The target was the type 3 secretion system pilotin of Shigella flexneri: CALKSSSNSEKEWHIVPVSKDYFSIPNDLLWSFNTTNKSINVYSKCISGKAVYSFNAGKFMGNFNVKEVDGCFMDAQKIAIDKLFSMLKDGVVLKGNKINDTILIEKDGEVKLKLIRGI

The starting binder was an antibody Fv: VH: QVQLVQSGAEVKKPGASVKVSCKASGYTSRFYSIHWVRQAPGQGLEWMGYIIPQYGLTKYNEKFKGKATMTSDTSASTAYMELSSLRSDDTAVYYCARARTSDDPFEYWGQGTTVTVSS VL: DIVMTQSPSTLSASVGDRVTITCKASQSILPFLAWYQQKPGKAPKLLISDASTLQSGVPSRFSGSGSGTEFTLTISSLQPDDFATYFCQQDWSEPSTFGQGTKLEIK

Predicted complex (target, then binder):
Amino acid sequence: CALKSSSNSEKEWHIVPVSKDYFSIPNDLLWSFNTTNKSINVYSKCISGKAVYSFNAGKFMGNFNVKEVDGCFMDAQKIAIDKLFSMLKDGVVLKGNKINDTILIEKDGEVKLKLIRGI
Amino acid sequence: QVQLVQSGAEVKKPGASVKVSCKASGYTSRFYSIHWVRQAPGQGLEWMGYIIPQYGLTKYNEKFKGKATMTSDTSASTAYMELSSLRSDDTAVYYCARARTSDDPFEYWGQGTTVTVSS
Amino acid sequence: DIVMTQSPSTLSASVGDRVTITCKASQSILPFLAWYQQKPGKAPKLLISDASTLQSGVPSRFSGSGSGTEFTLTISSLQPDDFATYFCQQDWSEPSTFGQGTKLEIK
């Protein structure tokens, strides 16, 4: 699906964990894509991960520069966040769902998280 | 709409300290960061650091560690920046600013507070 | 720290002119650059984020381009309201840093 720029009512995606490894993901993490320059920001009030991503044949990869505020996250949240960015650096498969407005994030044939479009 | 209103101009002697306030109003997300940016007369802008008011968590540009102390009072929706051991080269306009969602760049700015240090 | 260098430092132009302001980064900042406009006695106003994304309420005569180390801000047809100082800012690496500014003056 095509995303408009943030100045043109761009929608944000909420992350919903599916795999146990990601259950501690903070529930205020959001994703914003810019398909013109292929930038992505994965962010909350306490963290910002920025990358230029690649997306070819459903395979997404991004090597994020992550800025986070010390002491803002519990250890389990930090571990889950680190796992998320490491997985995205390695590469994942994104699968859209025609019936609802979701994107599945798969690694090694297993759904790890899903993205749900905010309104 | 987010509005940032800063305290008024200050005239100080070298060696004194000054505390600038930045009051946020309007509808905001639960978590936000307040950044401080200085502008010396006829000069460019310098990022000084930020505070996350709800947690009191700060991050400083190394250049301003020991010079600036950022605090907040969440019950008053106000962030503060104190400058210590003032010197004449601390004369500047000091702005508070906020990113729209969780990160740079700065969509919302206070009107600025002029601090003049003269003997 | 990433040094942001703007050129020119001062630009004289007339209403209706097309103007271009350049910002160079000392190392790659990918597209993570913002442009601000500042009028005397006022706070900066965000014009463009992520090199090319125009902020809501900013006139379409403003545009940005670039990635890596070189970026441009273009005003396609200069209006009287556009005479101001323009700053770029990188938000890729901490500390965030600004260019020294470009003053756009009436000819």

Binder residues are labelled HC (heavy chain) or LC (light chain), and unlabelled residues are the target's. Numbering is sequential along each chain. All structures and binding outcomes were computed, and none was measured.

The site lay across target strands and adjoining loops. The HC met Tyr43, Lys45, Ser48 and Val69, the LC covered Asn37, Val52, Asn65 and Lys67, and both reached Lys50.

## Design 1

The edits were HC isoleucine 52 to glutamine, in CDR-H2, and LC glutamate 94 to tryptophan, in CDR-L3. The old residues had rested against Val69 and Lys67, respectively. The computed verdict was improved binding, and this became the working design.

HC Gln52 hydrogen-bonded to the Lys45 backbone, while the larger LC Trp94 spanned Lys67 and Glu68. Either could have supplied the gain.

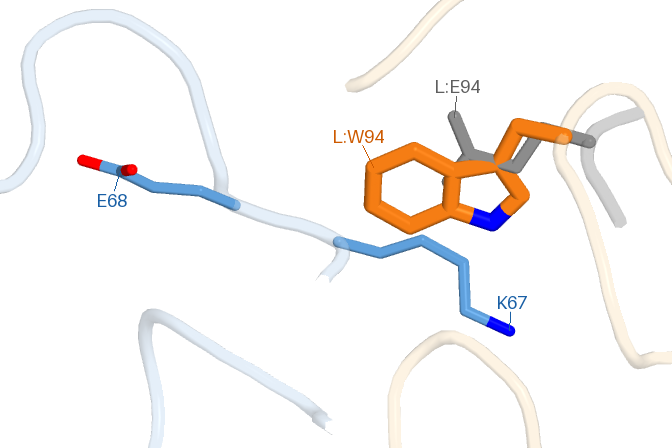
LC glutamate 94 to tryptophan, with the old side chain gray, the new one orange, and target Lys67 and Glu68 blue. Throughout, dashed lines are the polar contacts of just the one model drawn; the description keeps to bonds found in a majority of the models.

## Design 2

HC threonine 101 to histidine changed a CDR-H3 residue lying against Tyr43. Scoring suggested better binding, and the edit was kept.

The histidine stayed on Tyr43, and neighbouring HC Arg100 gained a salt bridge to Glu12. The benefit may have come from ring-to-ring packing or a shift in the loop.

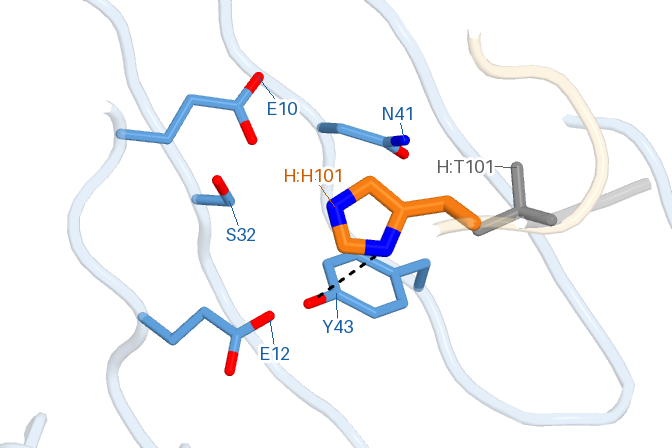
HC threonine 101 to histidine, near Glu12, Asn41 and Tyr43.

## Design 3

This design combined LC leucine 30 to tyrosine, LC aspartate 91 to tyrosine and LC tryptophan 94 back to glutamate. The leucine, in CDR-L1, had touched Val52, and the tryptophan Lys67. The aspartate had made a salt bridge to Lys50 and backbone hydrogen bonds with Lys50 and Lys67. The target was predicted to find this a tighter partner, and all three edits went forward.

LC Tyr91 lay against Lys50, while LC Tyr30 and LC Glu94 kept their predecessors' partners. HC Phe31 gained Asp28 and Leu30, and HC Lys59 bonded to the Glu68 backbone. An aromatic ring along the lysine's hydrocarbon stem may have repaid the lost salt bridge, but no edit was isolated.

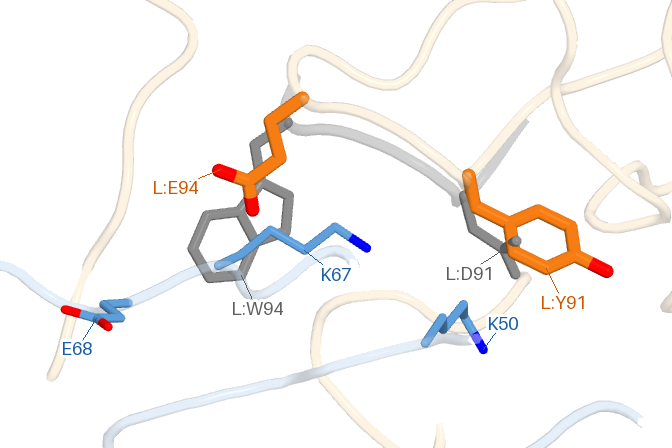
LC aspartate 91 to tyrosine and LC tryptophan 94 to glutamate, with Lys50, Lys67 and Glu68.

## Design 4

HC glutamine 52 to isoleucine and HC histidine 101 to threonine accompanied LC serine 93 to aspartate. The glutamine had bonded to the Lys45 backbone, the histidine had met Tyr43, and the serine had grazed Asn65. Calculations indicated that the set favored complex formation, and it became the working design.

LC Asp93 hydrogen-bonded to Asn65, a plausible source of the gain because a carboxylate accepts bonds well from an amide. The restored HC residues touched Lys45 and Tyr43, and new hydrogen bonds appeared elsewhere, including HC Arg100 to Tyr43, so the credit could not be divided.

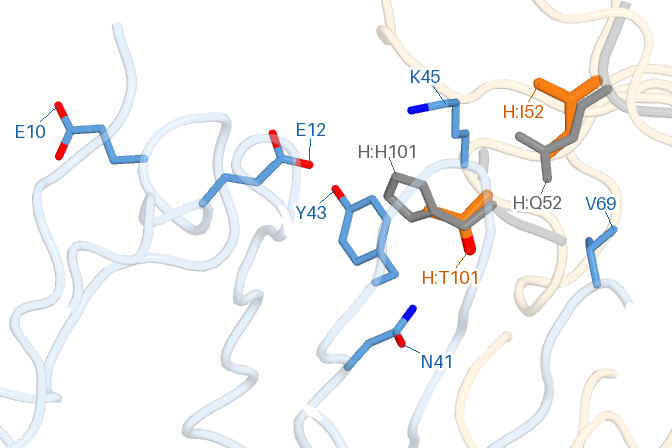
HC histidine 101 to threonine and HC glutamine 52 to isoleucine, with Tyr43, Lys45 and Val69.

## Design 5

The edits were HC phenylalanine 31 to tyrosine, HC threonine 101 to asparagine and LC tyrosine 30 to leucine. The phenylalanine, in CDR-H1, had nestled among Asp28, Leu30, Tyr43, Ser44 and Lys45; the others had touched Tyr43 and Val52. The predicted verdict was greatly reduced binding, and the edits were dropped.

HC Tyr31 had no stable contact, and CDR-H2 lost contacts with Lys45 and Glu68. The other edited residues kept their partners, suggesting a loosened grip around Lys45.

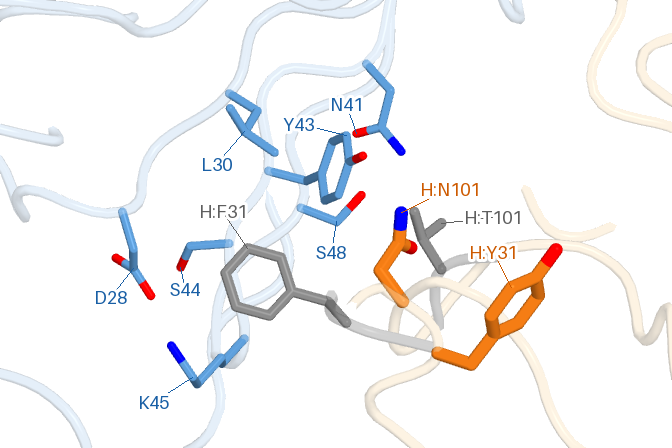
HC phenylalanine 31 to tyrosine and HC threonine 101 to asparagine, with Asp28, Leu30, Tyr43 and Lys45.

## Design 6

HC leucine 57 to aspartate joined LC phenylalanine 32 to tyrosine and LC aspartate 50 to asparagine. The leucine had touched Lys45 and Cys72, and the phenylalanine Ser39, Lys50, Ala51 and Val52. The aspartate, in CDR-L2, had bonded to Asn37. Scoring suggested much poorer binding, so the working design stood.

No reliable complex emerged. Added polarity at two hydrophobic contacts was a possible cause.

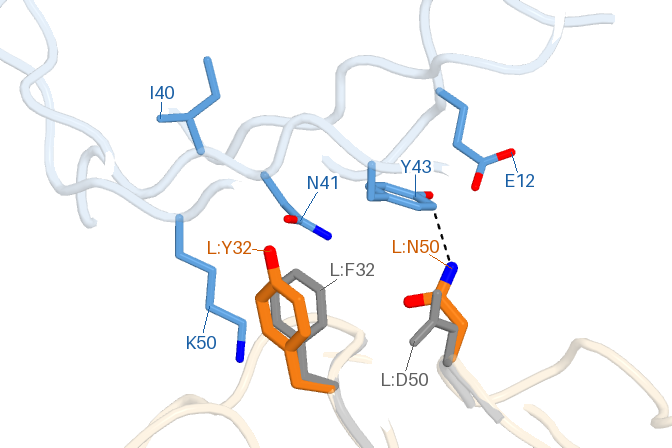
LC phenylalanine 32 to tyrosine and LC aspartate 50 to asparagine near Ile40, Asn41 and Lys50, with the old binder overlaid on the new pose.

## Design 7

HC arginine 100 to lysine altered a residue that had salt-bridged Glu12 and hydrogen-bonded to Tyr43. The binder was predicted to be an essentially unchanged partner, and the arginine stayed.

The lysine made no lasting contact, while CDR-H2 gained contacts at Val69 and Asp70. Either these compensated or the arginine's bonds contributed little.

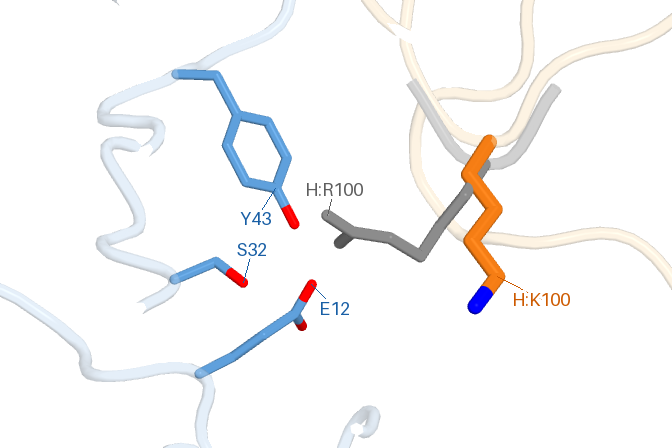
HC arginine 100 to lysine, with Glu12, Ser32 and Tyr43.

## Design 8

This design carried HC phenylalanine 31 to glutamate, HC aspartate 104 to glutamine and LC aspartate 93 to histidine. The old residues had, in turn, covered the patch around Leu30, salt-bridged Lys50 and bonded to Asn65. Calculations indicated that the edits strongly disfavored complex formation, and none was kept.

The binder could not be placed with confidence. Bringing a negative charge toward Asp28 and removing one beside Lys50 could both have hurt.

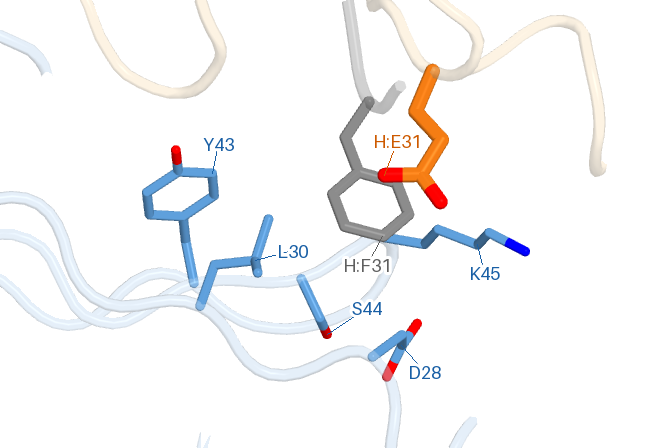
HC phenylalanine 31 to glutamate, with Asp28, Leu30, Tyr43 and Lys45.

## Design 9

The edits were HC isoleucine 52 to tyrosine, HC aspartate 103 to tryptophan and LC glutamate 94 to tryptophan. The isoleucine had touched Lys45, and the glutamate Lys67. The aspartate had hydrogen-bonded with Ser48 and Lys50 and salt-bridged Lys67. The computed verdict was sharply reduced binding, and the set was discarded.

The pose was uncertain. Because LC Trp94 had been tolerated earlier, suspicion fell on the HC edits, particularly a bulky ring replacing a small acid among lysines.

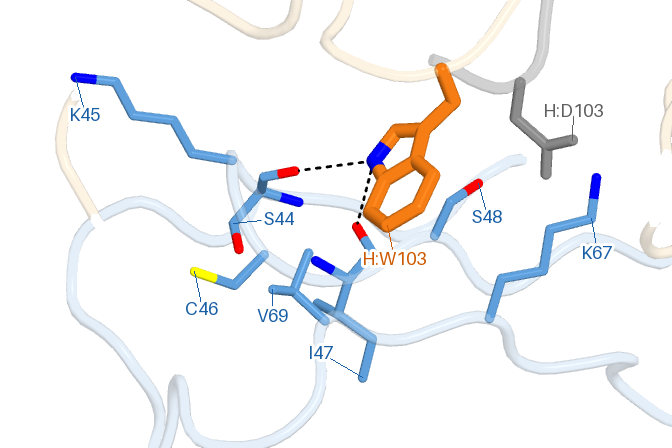
HC aspartate 103 to tryptophan, near Lys45, Ser48 and Lys67.

## Design 10

LC isoleucine 29 to valine trimmed a CDR-L1 residue with no consistent target contact. Scoring suggested slightly better binding, and the edit entered the working design.

The valine also stayed off the target, so contacts did not explain the gain.

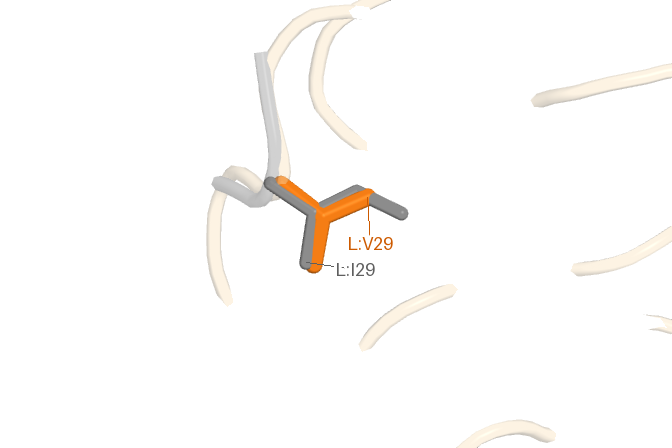
LC isoleucine 29 to valine, with no target residue near enough to draw.

## Design 11

HC phenylalanine 31 to tyrosine was paired with LC tyrosine 30 to asparagine, changing the rings on the Leu30 patch and Val52, respectively. The target was expected to find this a looser partner, and neither edit was kept.

HC Tyr31 remained seated and bonded to the Asp28 backbone. LC Asn30 only brushed Val52, and LC Phe32 lost Ala51 and Val52, so thinner hydrophobic cover may have contributed, though it need not have been decisive.

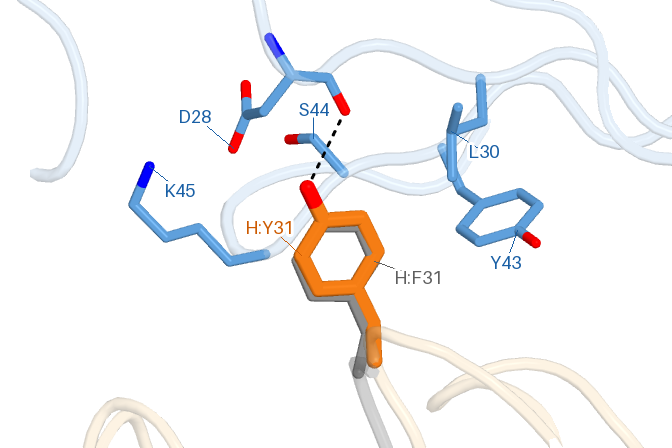
HC phenylalanine 31 to tyrosine, with Asp28, Leu30 and Tyr43.

## Design 12

HC arginine 30 to tyrosine came with HC isoleucine 52 to aspartate and LC tryptophan 92 to arginine. The old arginine had skimmed His14 and Asp28, and the isoleucine had touched Lys45. The tryptophan had lain against Lys50 and Asn65, with backbone hydrogen bonds to Asn65 and Lys67. Complex formation was calculated to be far less favorable, and the edits were dropped.

No dependable pose was found. A positive charge in place of the ring may have repelled the nearby lysines.

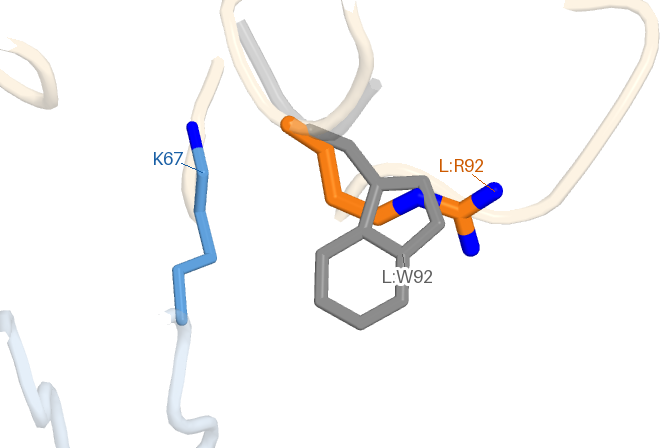
LC tryptophan 92 to arginine near Lys67, with the old binder overlaid on the new pose.

## Design 13

The edits were HC phenylalanine 31 to tyrosine, HC leucine 57 to valine and LC tyrosine 30 to glutamate. The old rings had covered the Leu30 patch and Val52, and the leucine had met Lys45, Val69 and Cys72. The predicted verdict was roughly unchanged binding, and the working design stood.

HC Tyr31 again bonded to the Asp28 backbone, and HC Val57 kept Lys45 and Val69. Cover on Val52 thinned as in design 11, perhaps offset here by new hydrogen bonds from LC Asp50 to Asn34 and LC Tyr91 to Lys50.

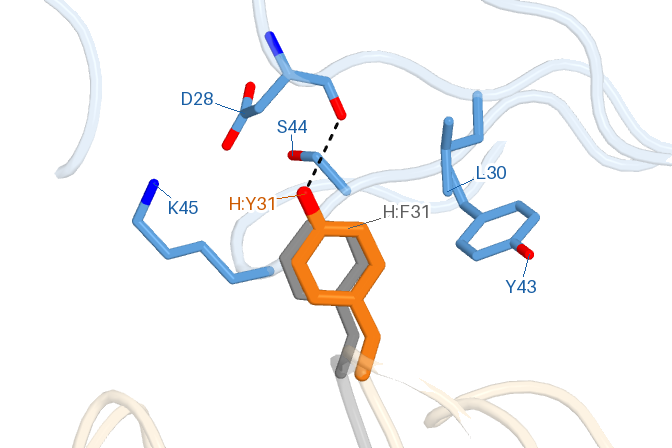
HC phenylalanine 31 to tyrosine, beside Asp28, Ser44 and Lys45.

## Design 14

This design combined HC lysine 59 to asparagine, HC serine 102 to asparagine and LC tryptophan 92 to glutamate. The lysine had bonded to the Glu68 backbone, the serine had grazed Ser48, and the tryptophan had engaged Lys50, Asn65 and Lys67. Scoring suggested far poorer binding, and nothing went forward.

The complex could not be modelled reliably. Designs with either charge replacing LC Trp92 had now fared badly, suggesting a need for its broad ring, although both carried other edits.

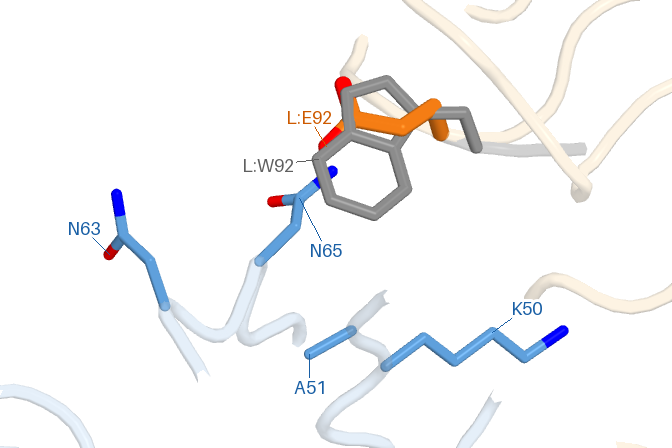
LC tryptophan 92 to glutamate, with Lys50, Asn63 and Asn65.

## Design 15

LC aspartate 93 to glutamine changed a hydrogen-bonding partner of Asn65. The binder was predicted to be a much looser partner, and the aspartate stayed.

The glutamine only brushed Asn65 and Lys67, and new HC contacts did not compensate. The position apparently depended on aspartate's shorter reach, its charge, or both.

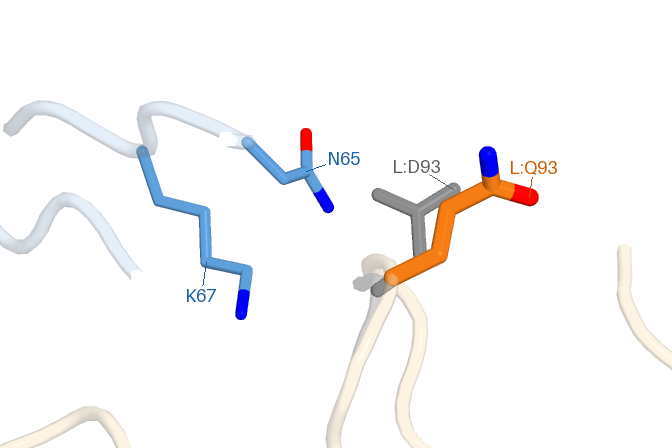
LC aspartate 93 to glutamine, with Asn65 and Lys67.

## Design 16

The edits were LC phenylalanine 32 to tyrosine, LC aspartate 50 to serine and LC glutamate 94 to aspartate. The phenylalanine had covered Ser39 and Lys50 through Val52, the aspartate had sat near like-charged Glu10, and the glutamate had touched Lys67. Calculations indicated that the set strongly disfavored binding, and it was discarded.

LC Tyr32 bonded to Asn41 and the Ile40 backbone but left Ser39, Ala51 and Val52. LC Ser50 grazed Asn37, LC Asp94 salt-bridged Lys67, and CDR-H2 lost packing against Lys45. The new polar bonds seemingly did not repay the lost packing.

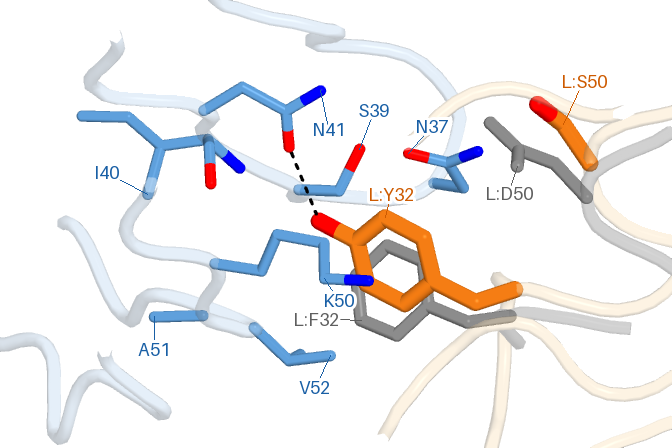
LC phenylalanine 32 to tyrosine and LC aspartate 50 to serine, with Asn37, Ile40, Asn41 and Val52.

## Design 17

LC phenylalanine 32 to valine, made alone, replaced the ring over Ser39 and Lys50 through Val52. The computed verdict was greatly reduced binding, and the phenylalanine stayed.

No trustworthy pose remained. Valine, although hydrophobic, was probably too short to span this surface.

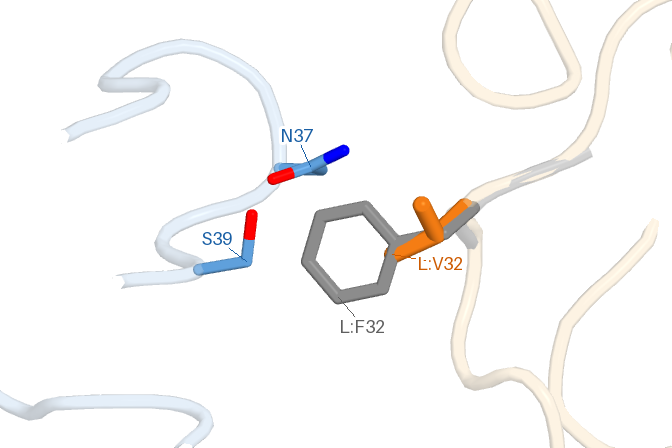
LC phenylalanine 32 to valine near Asn37 and Ser39, with the old binder overlaid on the new pose.

## Design 18

HC phenylalanine 31 to tyrosine joined HC proline 53 to leucine and HC arginine 100 to lysine. The phenylalanine had covered the Leu30 patch, the proline had lacked a regular partner, and the arginine had held Glu12 and Tyr43. Scoring suggested about the same binding, and the edits were not adopted.

HC Tyr31 kept Leu30 and Lys45, while neither other new residue engaged the target steadily. The arginine's bonds again looked dispensable.

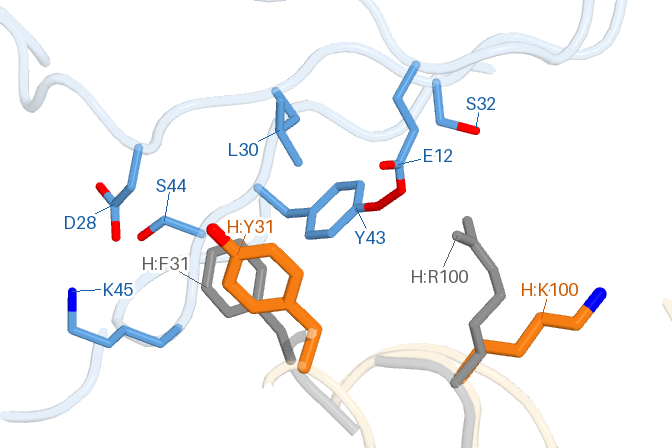
HC phenylalanine 31 to tyrosine and HC arginine 100 to lysine, with Glu12, Leu30, Tyr43 and Lys45.

## Design 19

HC phenylalanine 31 to tyrosine and HC arginine 100 to lysine, affecting the same contacts, now came with LC leucine 33 to valine, at a position off the interface. The target was predicted to find this a looser partner, and the set was dropped.

HC Tyr31 hydrogen-bonded to Asp28 but left Leu30, and the lysine and valine made no stable contact. LC Phe32 lost Ala51, possibly because its smaller neighbour supported it less well.

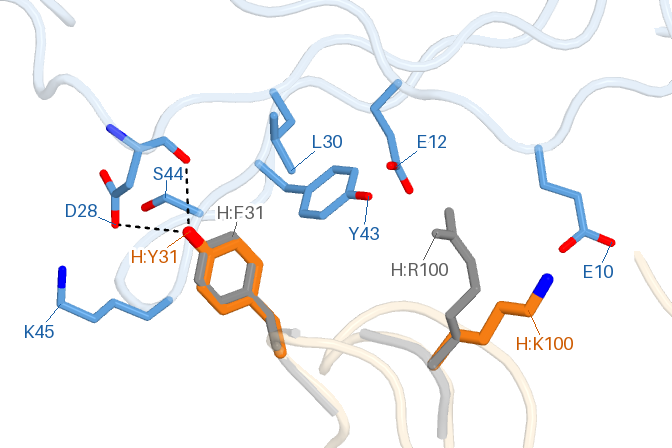
HC phenylalanine 31 to tyrosine and HC arginine 100 to lysine, with Glu10, Glu12, Asp28 and Tyr43.

## What the predictions favored

Design 10 was the best overall, with a confidently modelled interface and far better predicted binding than the start: VH: QVQLVQSGAEVKKPGASVKVSCKASGYTSRFYSIHWVRQAPGQGLEWMGYIIPQYGLTKYNEKFKGKATMTSDTSASTAYMELSSLRSDDTAVYYCARARTSDDPFEYWGQGTTVTVSS VL: DIVMTQSPSTLSASVGDRVTITCKASQSVYPFLAWYQQKPGKAPKLLISDASTLQSGVPSRFSGSGSGTEFTLTISSLQPDDFATYFCQQYWDEPSTFGQGTKLEIK

Its lasting edits were LC isoleucine 29 to valine, LC leucine 30 to tyrosine, LC aspartate 91 to tyrosine and LC serine 93 to aspartate. The HC ended as it began.

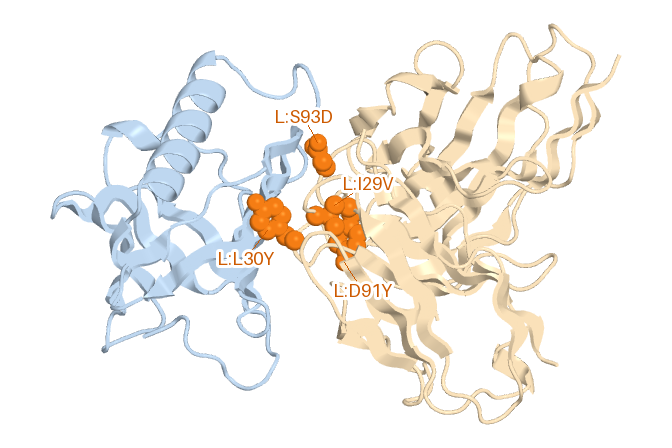
The final complex, with the target pale blue, the binder pale orange and side chains that differ from the start as orange spheres.

The predictions most clearly favored a large nonpolar ring, LC Phe32, over Lys50 through Val52, and a short acid, LC Asp93, beside Asn65. A single edit at either was very costly. Combined edits gave less direct support to aromatic LC Tyr91 and LC Trp92 near Lys50, LC Tyr30 on Val52, and acidic HC Asp103 among Ser48, Lys50 and Lys67.

Around Lys45, the predictions favored hydrophobic cover from HC Phe31, HC Ile52 and HC Leu57. Tyrosine in place of HC Phe31 was sometimes tolerated but never part of an improvement, and HC Arg100 could become lysine with little change. The predictions argued against putting charges in place of the HC Phe31 or LC Trp92 rings, adding bulk at HC Asp103, or giving up broad packing for extra hydrogen bonds.